Designing a minibinder against serine protease Do

A lone phenylalanine, the only one in the target sequence, sits in a loop just after a proline. The target is serine protease Do from Rhodopirellula sp. SWK7, possibly just one domain of it, and the binder is a three-helix protein of 78 residues. All structures here are computed, and every change in binding reflects how a prediction rates that variant's interface, with nothing measured.

Target: MKEEAVKKIADVAEQAETKAAEAKEIAEEAIGDVRTESAKVADRVKRPAWVGAKMESSSLVILSMVPFSPAAVSELKIGDQVISINGKQVHTIQDVKERLSATGAGEKMRLVISRGGVSRSISLTLGSMEDKQAVTSR

Starting binder: SEELERLLEFIIRAIDSGDPREVRRAMRRLGRFMERMRRSGNASEEIYQALVRLYRALFRLRRALIRMYMAMGMAANQ

The two are predicted to dock like this:
């Protein structure tokens, strides 16, 4: 009778502990998700990037480059047609803008371009908006 | 004993609810029951100590639920 009551009380306490462990696990998963999303946002907002190339909007062909820009100091040439950026094919100027916004200043960007009908892979390091100001404000 | 059984059923429902407000209400009822047992002098020490352990378990559950609720709220605002 006393032993049965003590056992019932202990069983309820165990149920509470099990539920607490479940709640803690859920909280840890949710906190991990928030940290991951916050890191993605901080990366994108913190470091807007600059390339310094102008391209024809329908063909994605390089028309010009700003002297001393990331594009101009890379192996990219006027007349190159951009096929993919960081392993993802691009078809519109908006696609290009989206890939650029996903890549921060100082990071490397891998391009596949067509030059004279031959595909080539080119890597370039993106500049910052401070770099753009330094180059263009003279 | 019947009072104790009804109290334990209430506490089980509070645990199952996953609602920290329900757990708080259960802890208050348990606390009042434990206080009456001490004042009456009729309580088995073994039963009292089991109730103390239950109260501590409910306290930990309430805190875990509040933390879960807060964490889920932050995720939902993403």
């Amino acid at each position: 009778m006393k032993e049965e009551a003590v056992k019932k009380i202990a069983d309820v306490a165990e149920q509470a502990e099990t539920k607490a462990a479940e709640a803690k696990e859920i909280a840890e998963e949710a906190i991990g998700d928030v940290r991951t999303e916050s890191a993605k946002v901080a990366d994108r907002v913190k470091r807007p990037a600059w390339v310094g190339a102008k391209m024809e909007s329908s063909s994605l062909v390089i028309l010009s480059m700003v002297p001393f820009s990331p594009a101009a100091v890379s192996e990219l040439k006027i007349g190159d047609q951009v096929i993919s950026i960081n392993g993802k094919q691009v078809h519109t100027i908006q696609d290009v803008k989206e890939r650029l916004s996903a890549t921060g200043a100082g990071e490397k960007m891998r391009l596949v371009i067509s030059r004279g009908g031959v595909s080539r892979s080119i890597s370039l390091t993106l500049g910052s908006m401070e770099d753009k100001q330094a180059v263009t404000s003279r | 004993s019947e009072e104790l059984e009804r109290l334990l059923e209430f506490i089980i429902r509070a645990i199952d609810s996953g609602d920290p407000r329900e757990v708080r209400r259960a802890m208050r009822r348990l606390g009042r029951f434990m206080e009456r047992m001490r004042r009456s002098g009729n309580a088995s020490e073994e039963i009292y100590q089991a109730l103390v352990r239950l109260y501590r378990a409910l306290f930990r559950l309430r805190r875990a639920l509040i933390r879960m609720y807060m964490a889920m709220g932050m995720a939902a605002n993403q």

The starting design, which serves as the first lead, lays helices 1 and 3 along the target's long, alanine-rich N-terminal helix. Mutations always refer to the binder.

1. What does A57→L + L61→N do? The variant is predicted to bind more weakly than the start. In helix 3, A57 rests against target A13 and E17, and L61 covers target A16, K19 and A20. The variant cannot be placed reliably, but leucine may crowd the first spot while polar asparagine leaves the second poorly covered.

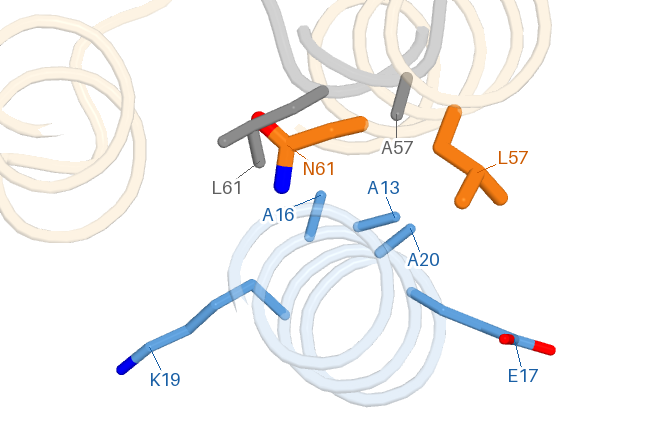
A57→L + L61→N beside target A13, A16, E17, K19 and A20, with old side chains gray, new ones orange and target residues blue. These views use one predicted model apiece and draw its polar contacts as dashes; only those that persist from model to model count as bonds in the text.

2. How does E5→Q + D16→P fare in helix 1? Predicted affinity decreases. Binder E5 forms a salt bridge with target K8, while D16 only grazes target K19. No dependable pose emerges. Glutamine lacks the charge for that bridge and proline tends to break helices, so either could be responsible.

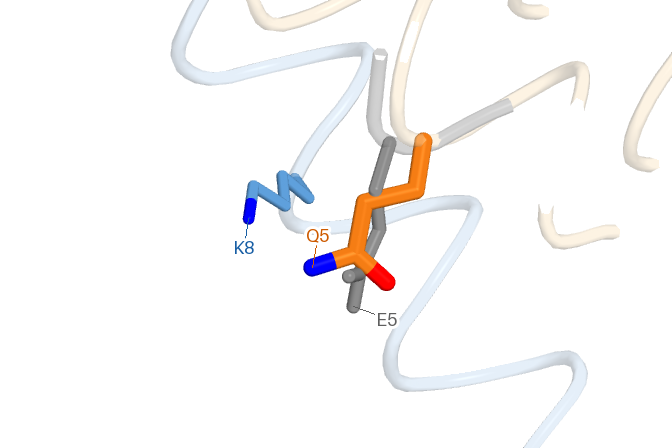
E5→Q next to target K8.

3. What happens with L61→K + A71→I? It scores below the current lead, and its placement is uncertain. Lysine would bring a positive charge to the patch that L61 covers, close to target K19. Branched isoleucine may also be too bulky where A71 meets target A27 and I31.

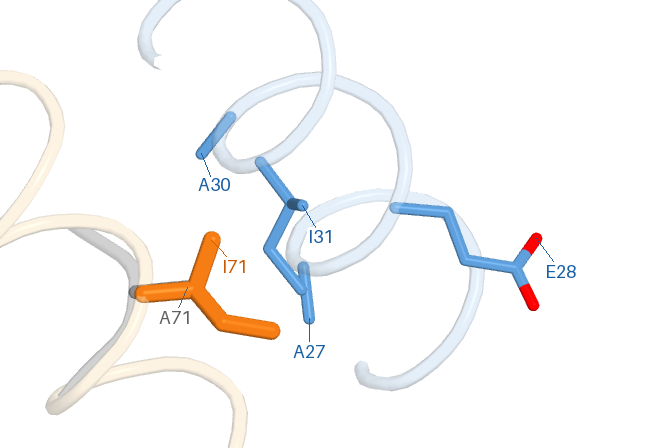
A71→I overlaid on the earlier design's pose, with target A27, E28, A30 and I31.

4. And G31→S + R60→N? Predicted affinity increases greatly, and this becomes the current lead. In helix 2, G31 has no consistent partner, whereas serine touches target F68 and hydrogen-bonds to target R138. N60 gives up the arginine's salt bridge to target E17, but binder R53 takes it over and also contacts target A13. Engaging helix 2 plausibly helps, though the two mutations cannot be credited separately.

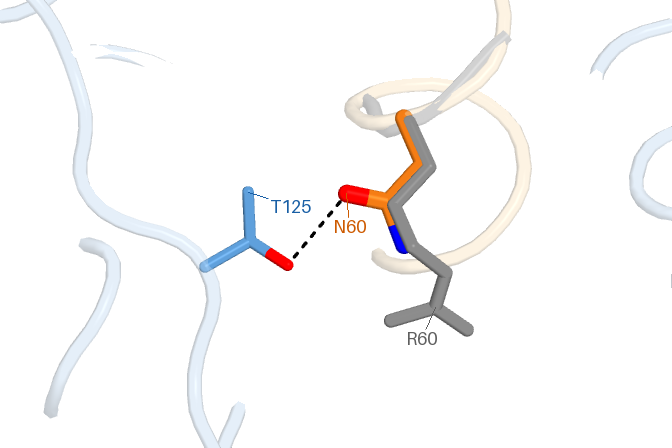
R60→N near target T125, with the earlier binder overlaid on the variant's pose.

5. What comes of the charge reversals E35→R + E45→R? The pair is predicted to bind more weakly. Binder E35 lies against target F68 and pairs with target R138, while R35 finds no lasting contact. Position 45 has no regular partner either way, so the lost salt bridge is the likelier cause.

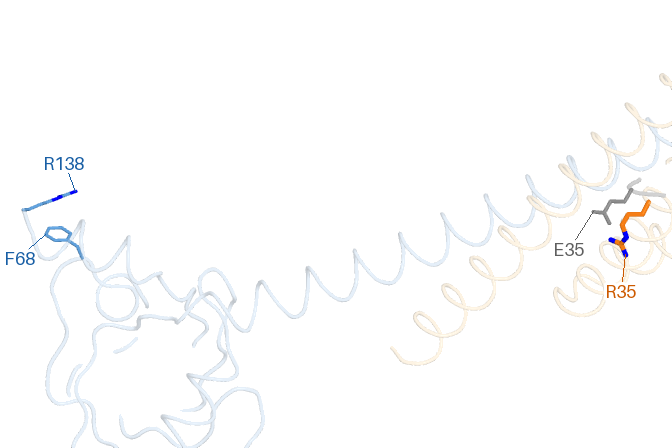
E35→R with target F68 and R138.

6. Does R24→Y + R53→Y make a difference? Predicted affinity is essentially unchanged, and the current lead stays. Y24 turns a glancing contact with target A134 into packing and a backbone hydrogen bond. Y53 still touches target A13 but trades the salt bridge to target E17 for a hydrogen bond. These gains and losses may cancel.

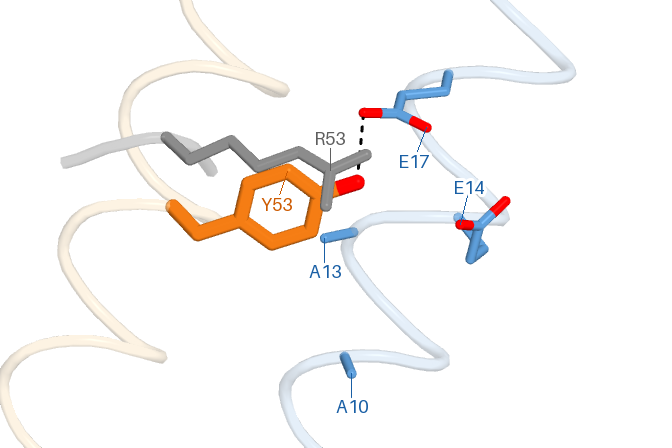
R53→Y among target A10, A13, E14 and E17.

7. What about L54→K + R56→K + A64→G in helix 3? This scores far below the current lead, with no trustworthy pose. L54 sits among target I9, V12 and A13, a nonpolar patch likely to be hostile to lysine. R56 hydrogen-bonds to the backbone of target V73 and A64 rests on target A20, so shortening those side chains may add to the cost.

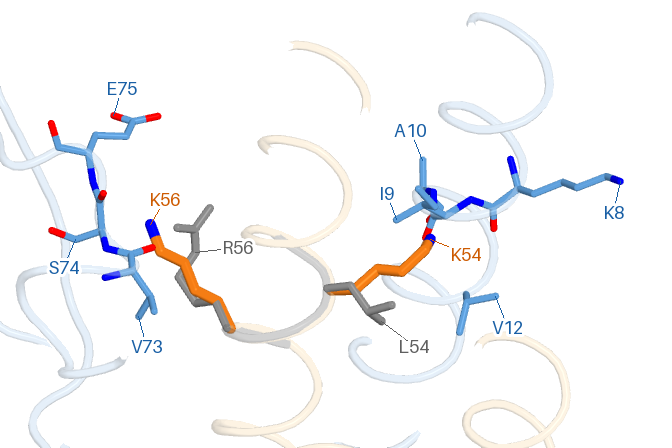
L54→K and R56→K overlaid on the earlier design's pose, with target K8, I9, V12, V73 and S74.

8. How does E35→R + E45→R + Y48→Q turn out? It is predicted to bind more tightly and becomes the current lead. The pose shifts, and Q48 packs against target P67 and F68 and hydrogen-bonds to the F68 backbone, where tyrosine has no stable contact. R35 now lies along target A134, V135 and S137, bonding to the A134 backbone, and R45 reaches the backbone of target S74. Binder S31 and M34 also settle onto the target's C-terminal tail. Only Y48→Q separates this variant from trial 5, so glutamine makes the difference in this background, perhaps by letting the binder nestle against the loop.

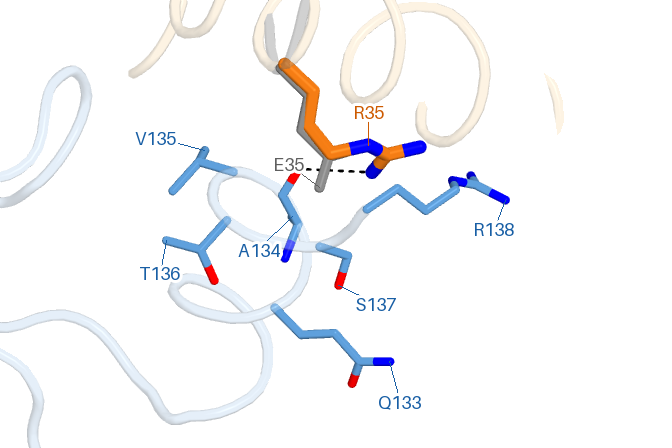
E35→R beside target residues Q133 to R138, with the earlier binder overlaid on the variant's pose.

9. What is the effect of R45→E + M74→L + A75→D? Predicted affinity decreases. E45 swaps the backbone bond to target S74 for a salt bridge with target K77. At the end of helix 3, L74 loses methionine's contact with target I31, and D75 only brushes target A30, where alanine packs. Binder S31 and M34 also lose contacts with the tail. The new bridge apparently cannot offset all this.

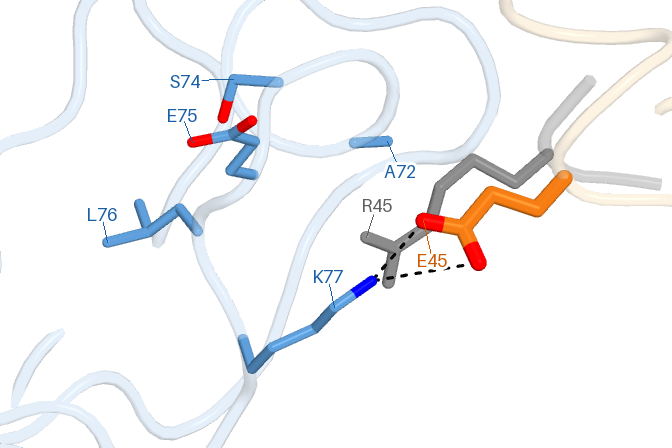
R45→E with target A72, S74 and K77.

10. Where does R45→Q + M68→Q land? It scores above the current lead and replaces it. Q45 hydrogen-bonds to the backbone of both target A72 and S74, where arginine reaches only S74. Binder Q68 covers target A23 and I26 just as methionine does. The extra bond is a plausible source of the gain, although neither mutation is tested alone and binder E46 loses a salt bridge to target K2.

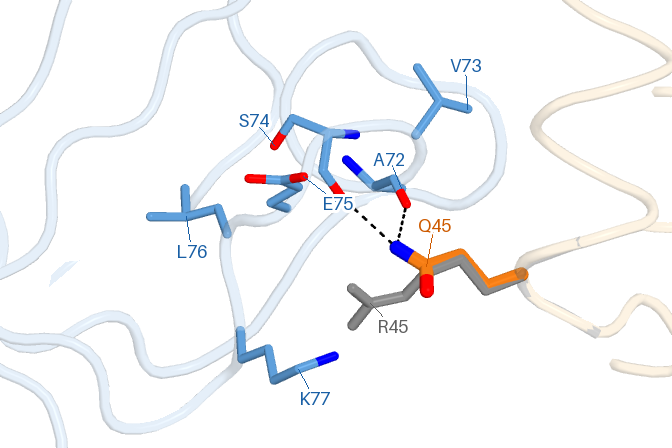
R45→Q alongside target residues A72 to K77.

11. What follows from R35→W + R56→E? The variant is predicted to bind much more weakly. Tryptophan keeps a backbone bond to target S137 and touches target R138, but loses arginine's hold on target A134 and V135. E56 cannot keep the salt bridge that R56 makes with target D131, as both are now acidic. Binder S31, M34 and R38 lose tail contacts too, suggesting that this whole region loosens.

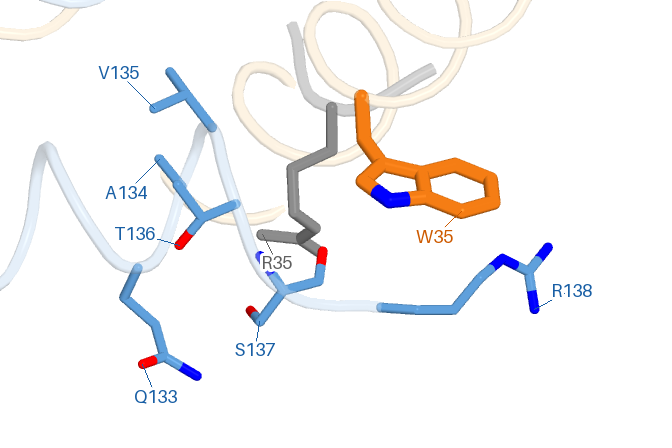
W35 in place of R35, beside target residues Q133 to R138.

12. How do the two ends respond to E5→I + A75→E? Predicted affinity drops sharply. Isoleucine forfeits the salt bridge to target K8 and gains nothing in return, while E75 still touches target A30. The bridge is the visible loss, though the contacts hardly explain so large a fall.

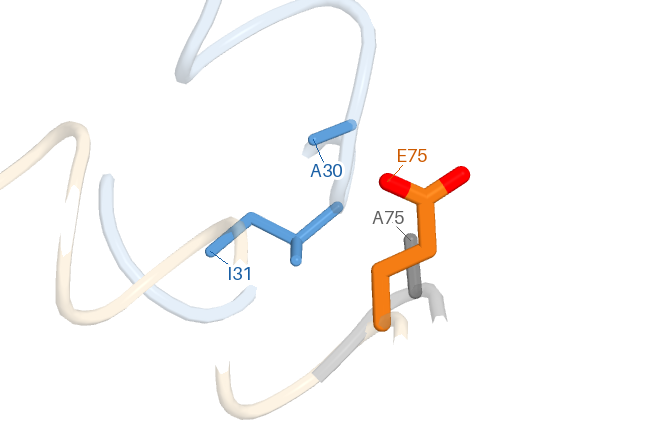
A75→E near target A30 and I31.

13. What does Q48→Y + R67→E bring? It scores far below the current lead. Glutamate removes a like-charge encounter between binder R67 and target R35, but also the packing between them. Tyrosine loses glutamine's contacts with target P67 and F68. The pose moves, and binder L8 and I11 come off target V12. Together with trial 8, this suggests tyrosine fits poorly at the loop.

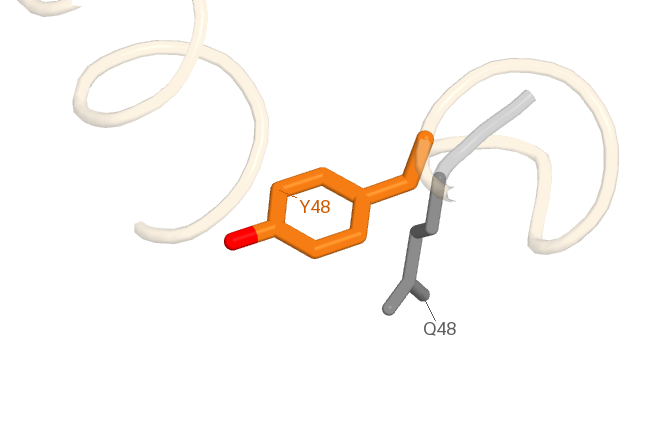
Q48→Y, with the earlier binder overlaid on the variant's pose.

14. What about A57→L + Q68→F? Predicted binding is much weaker, and no reliable pose is found. Both mutations add bulk facing the long helix, where A57 meets target A13 and E17 and Q68 meets target A23 and I26. As in trial 1, leucine may hold the helices apart, but it is never tried alone.

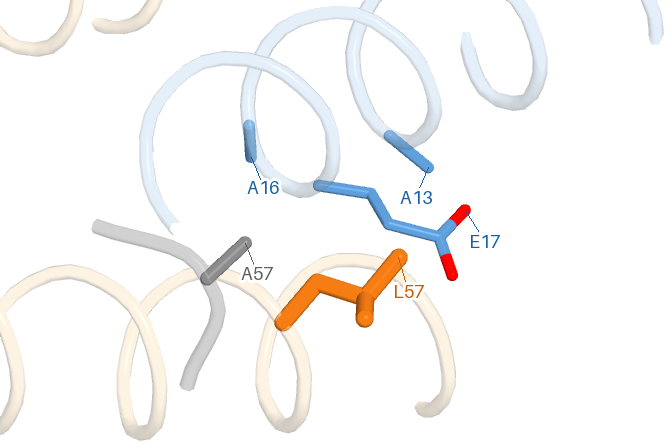
A57→L with target A13, A16 and E17.

15. How does L51→P + A57→G fare? Predicted affinity decreases steeply. Proline keeps leucine's contacts with target I9 and F68, while glycine loses alanine's packing on target A13 and barely reaches E17. Both residues tend to destabilize helices, and a disturbed helix 3 might explain why binder S31, R35 and R38 each lose a hydrogen bond to the tail.

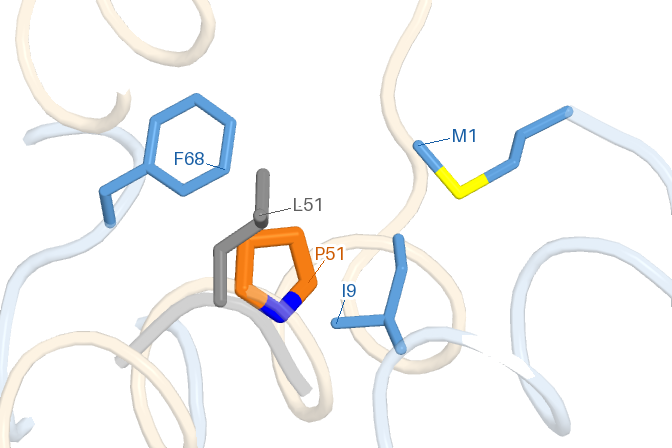
L51→P among target M1, I9 and F68.

16. What do the conservative swaps E5→Q + D16→E + M34→L do? Together they score far below the current lead. Q5 only skims target K8, and E16 is as marginal at target K19 as aspartate. L34 loses methionine's contacts with target F68 and V135, and binder S31 leaves target A134. Methionine's longer, flexible chain may be what spans loop and tail, though the missing salt bridge could matter too.

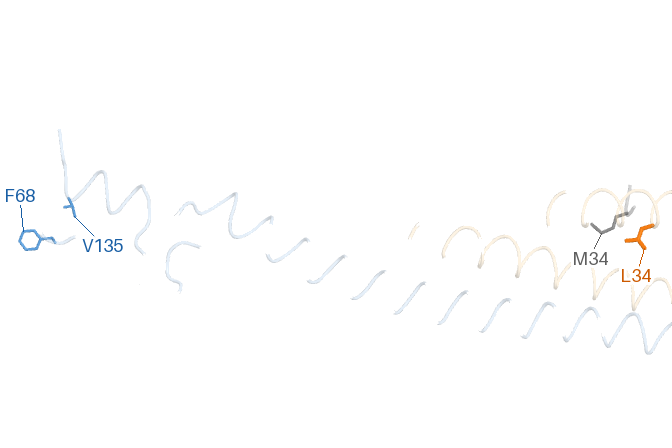
M34→L with target F68 and V135.

17. And I12→T + I47→V + Q68→M? This scores about level with the current lead, which is retained. The smaller T12 and V47 keep only light contact with target V12 and V6 respectively, while M68 covers target A23 and I26 as glutamine does. These positions seem tolerant, unless opposing effects cancel.

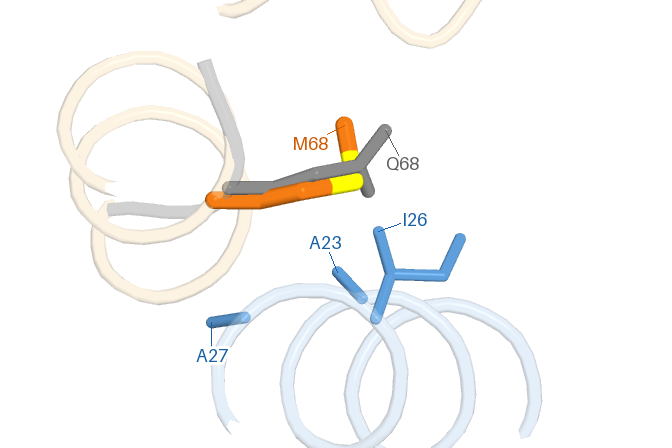
Q68→M against target A23, I26 and A27.

18. What happens on restoring three starting residues with S31→G + R35→E + Q68→M? The result is predicted to bind far more weakly. Glycine loses serine's hydrogen bond and packing at target A134. E35 merely grazes the tail, and unlike arginine it cannot donate side-chain hydrogen bonds to backbone carbonyls. Binder R38 also leaves target T136. M68 keeps its contacts and is tolerated in trial 17, which points to the helix 2 mutations.

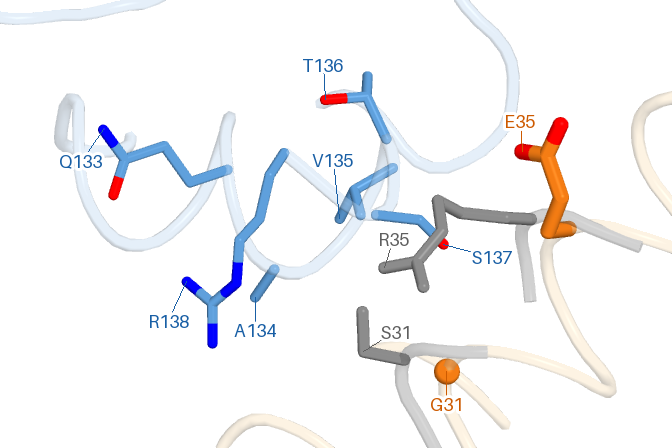
R35→E and S31→G beside target residues Q133 to R138.

19. What is the outcome of R35→E + Q48→Y + A75→K? Predicted affinity falls a long way. K75 keeps touching target A30 and adds a salt bridge to target D33. However, E35 and Y48 lose their hold on tail and loop, binder S31 leaves target A134, and M34 leaves target F68. A peripheral salt bridge seems a poor substitute for that network.

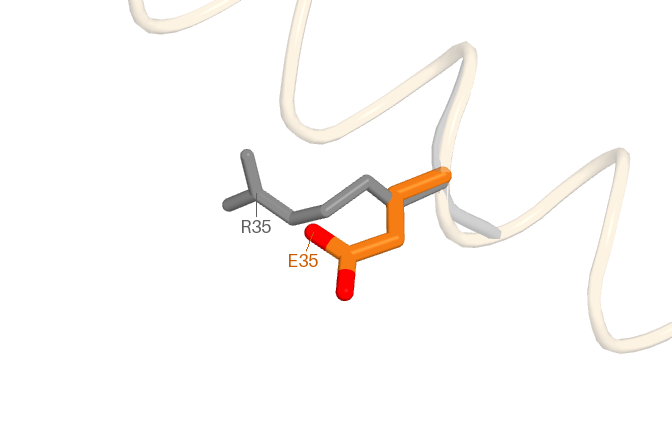
R35→E, with the earlier binder overlaid on the variant's pose.

The best design overall comes from trial 10 and carries G31→S + E35→R + E45→Q + Y48→Q + R60→N + M68→Q. Its modelled interface is confident, and it is predicted to bind much more tightly than the start.

Final binder: SEELERLLEFIIRAIDSGDPREVRRAMRRLSRFMRRMRRSGNASQEIQQALVRLYRALFNLRRALIRQYMAMGMAANQ

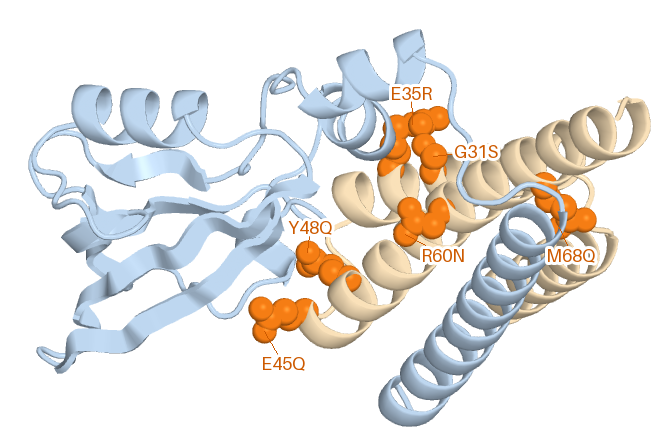
The final complex, with the target pale blue, the binder pale orange and side chains that differ from the start as orange spheres.

So what does this target want from a binder? Along its long helix, the predictions favor nonpolar side chains at binder L8, L51, L54 and L61, with small alanines at 57, 64 and 71 where the helices approach closely. Charged partners flank that strip: binder E5 for target K8, and binder R53 for target E17.

At the loop around target F68 and at the tail, the predictions favor side chains that hydrogen-bond to exposed backbone. Binder Q48 has the clearest support, joined by Q45, S31 and R35, the last appearing useful only alongside Q48. Binder M34 links target F68 to V135, and binder R56 pairs with target D131.

The predictions disfavor variants with tyrosine at 48 in this pose, no acid at 5, lysine or asparagine in the nonpolar strip, extra bulk at 57, or new prolines and glycines within helices. Since every trial combines mutations, most of these single-position preferences remain inferences.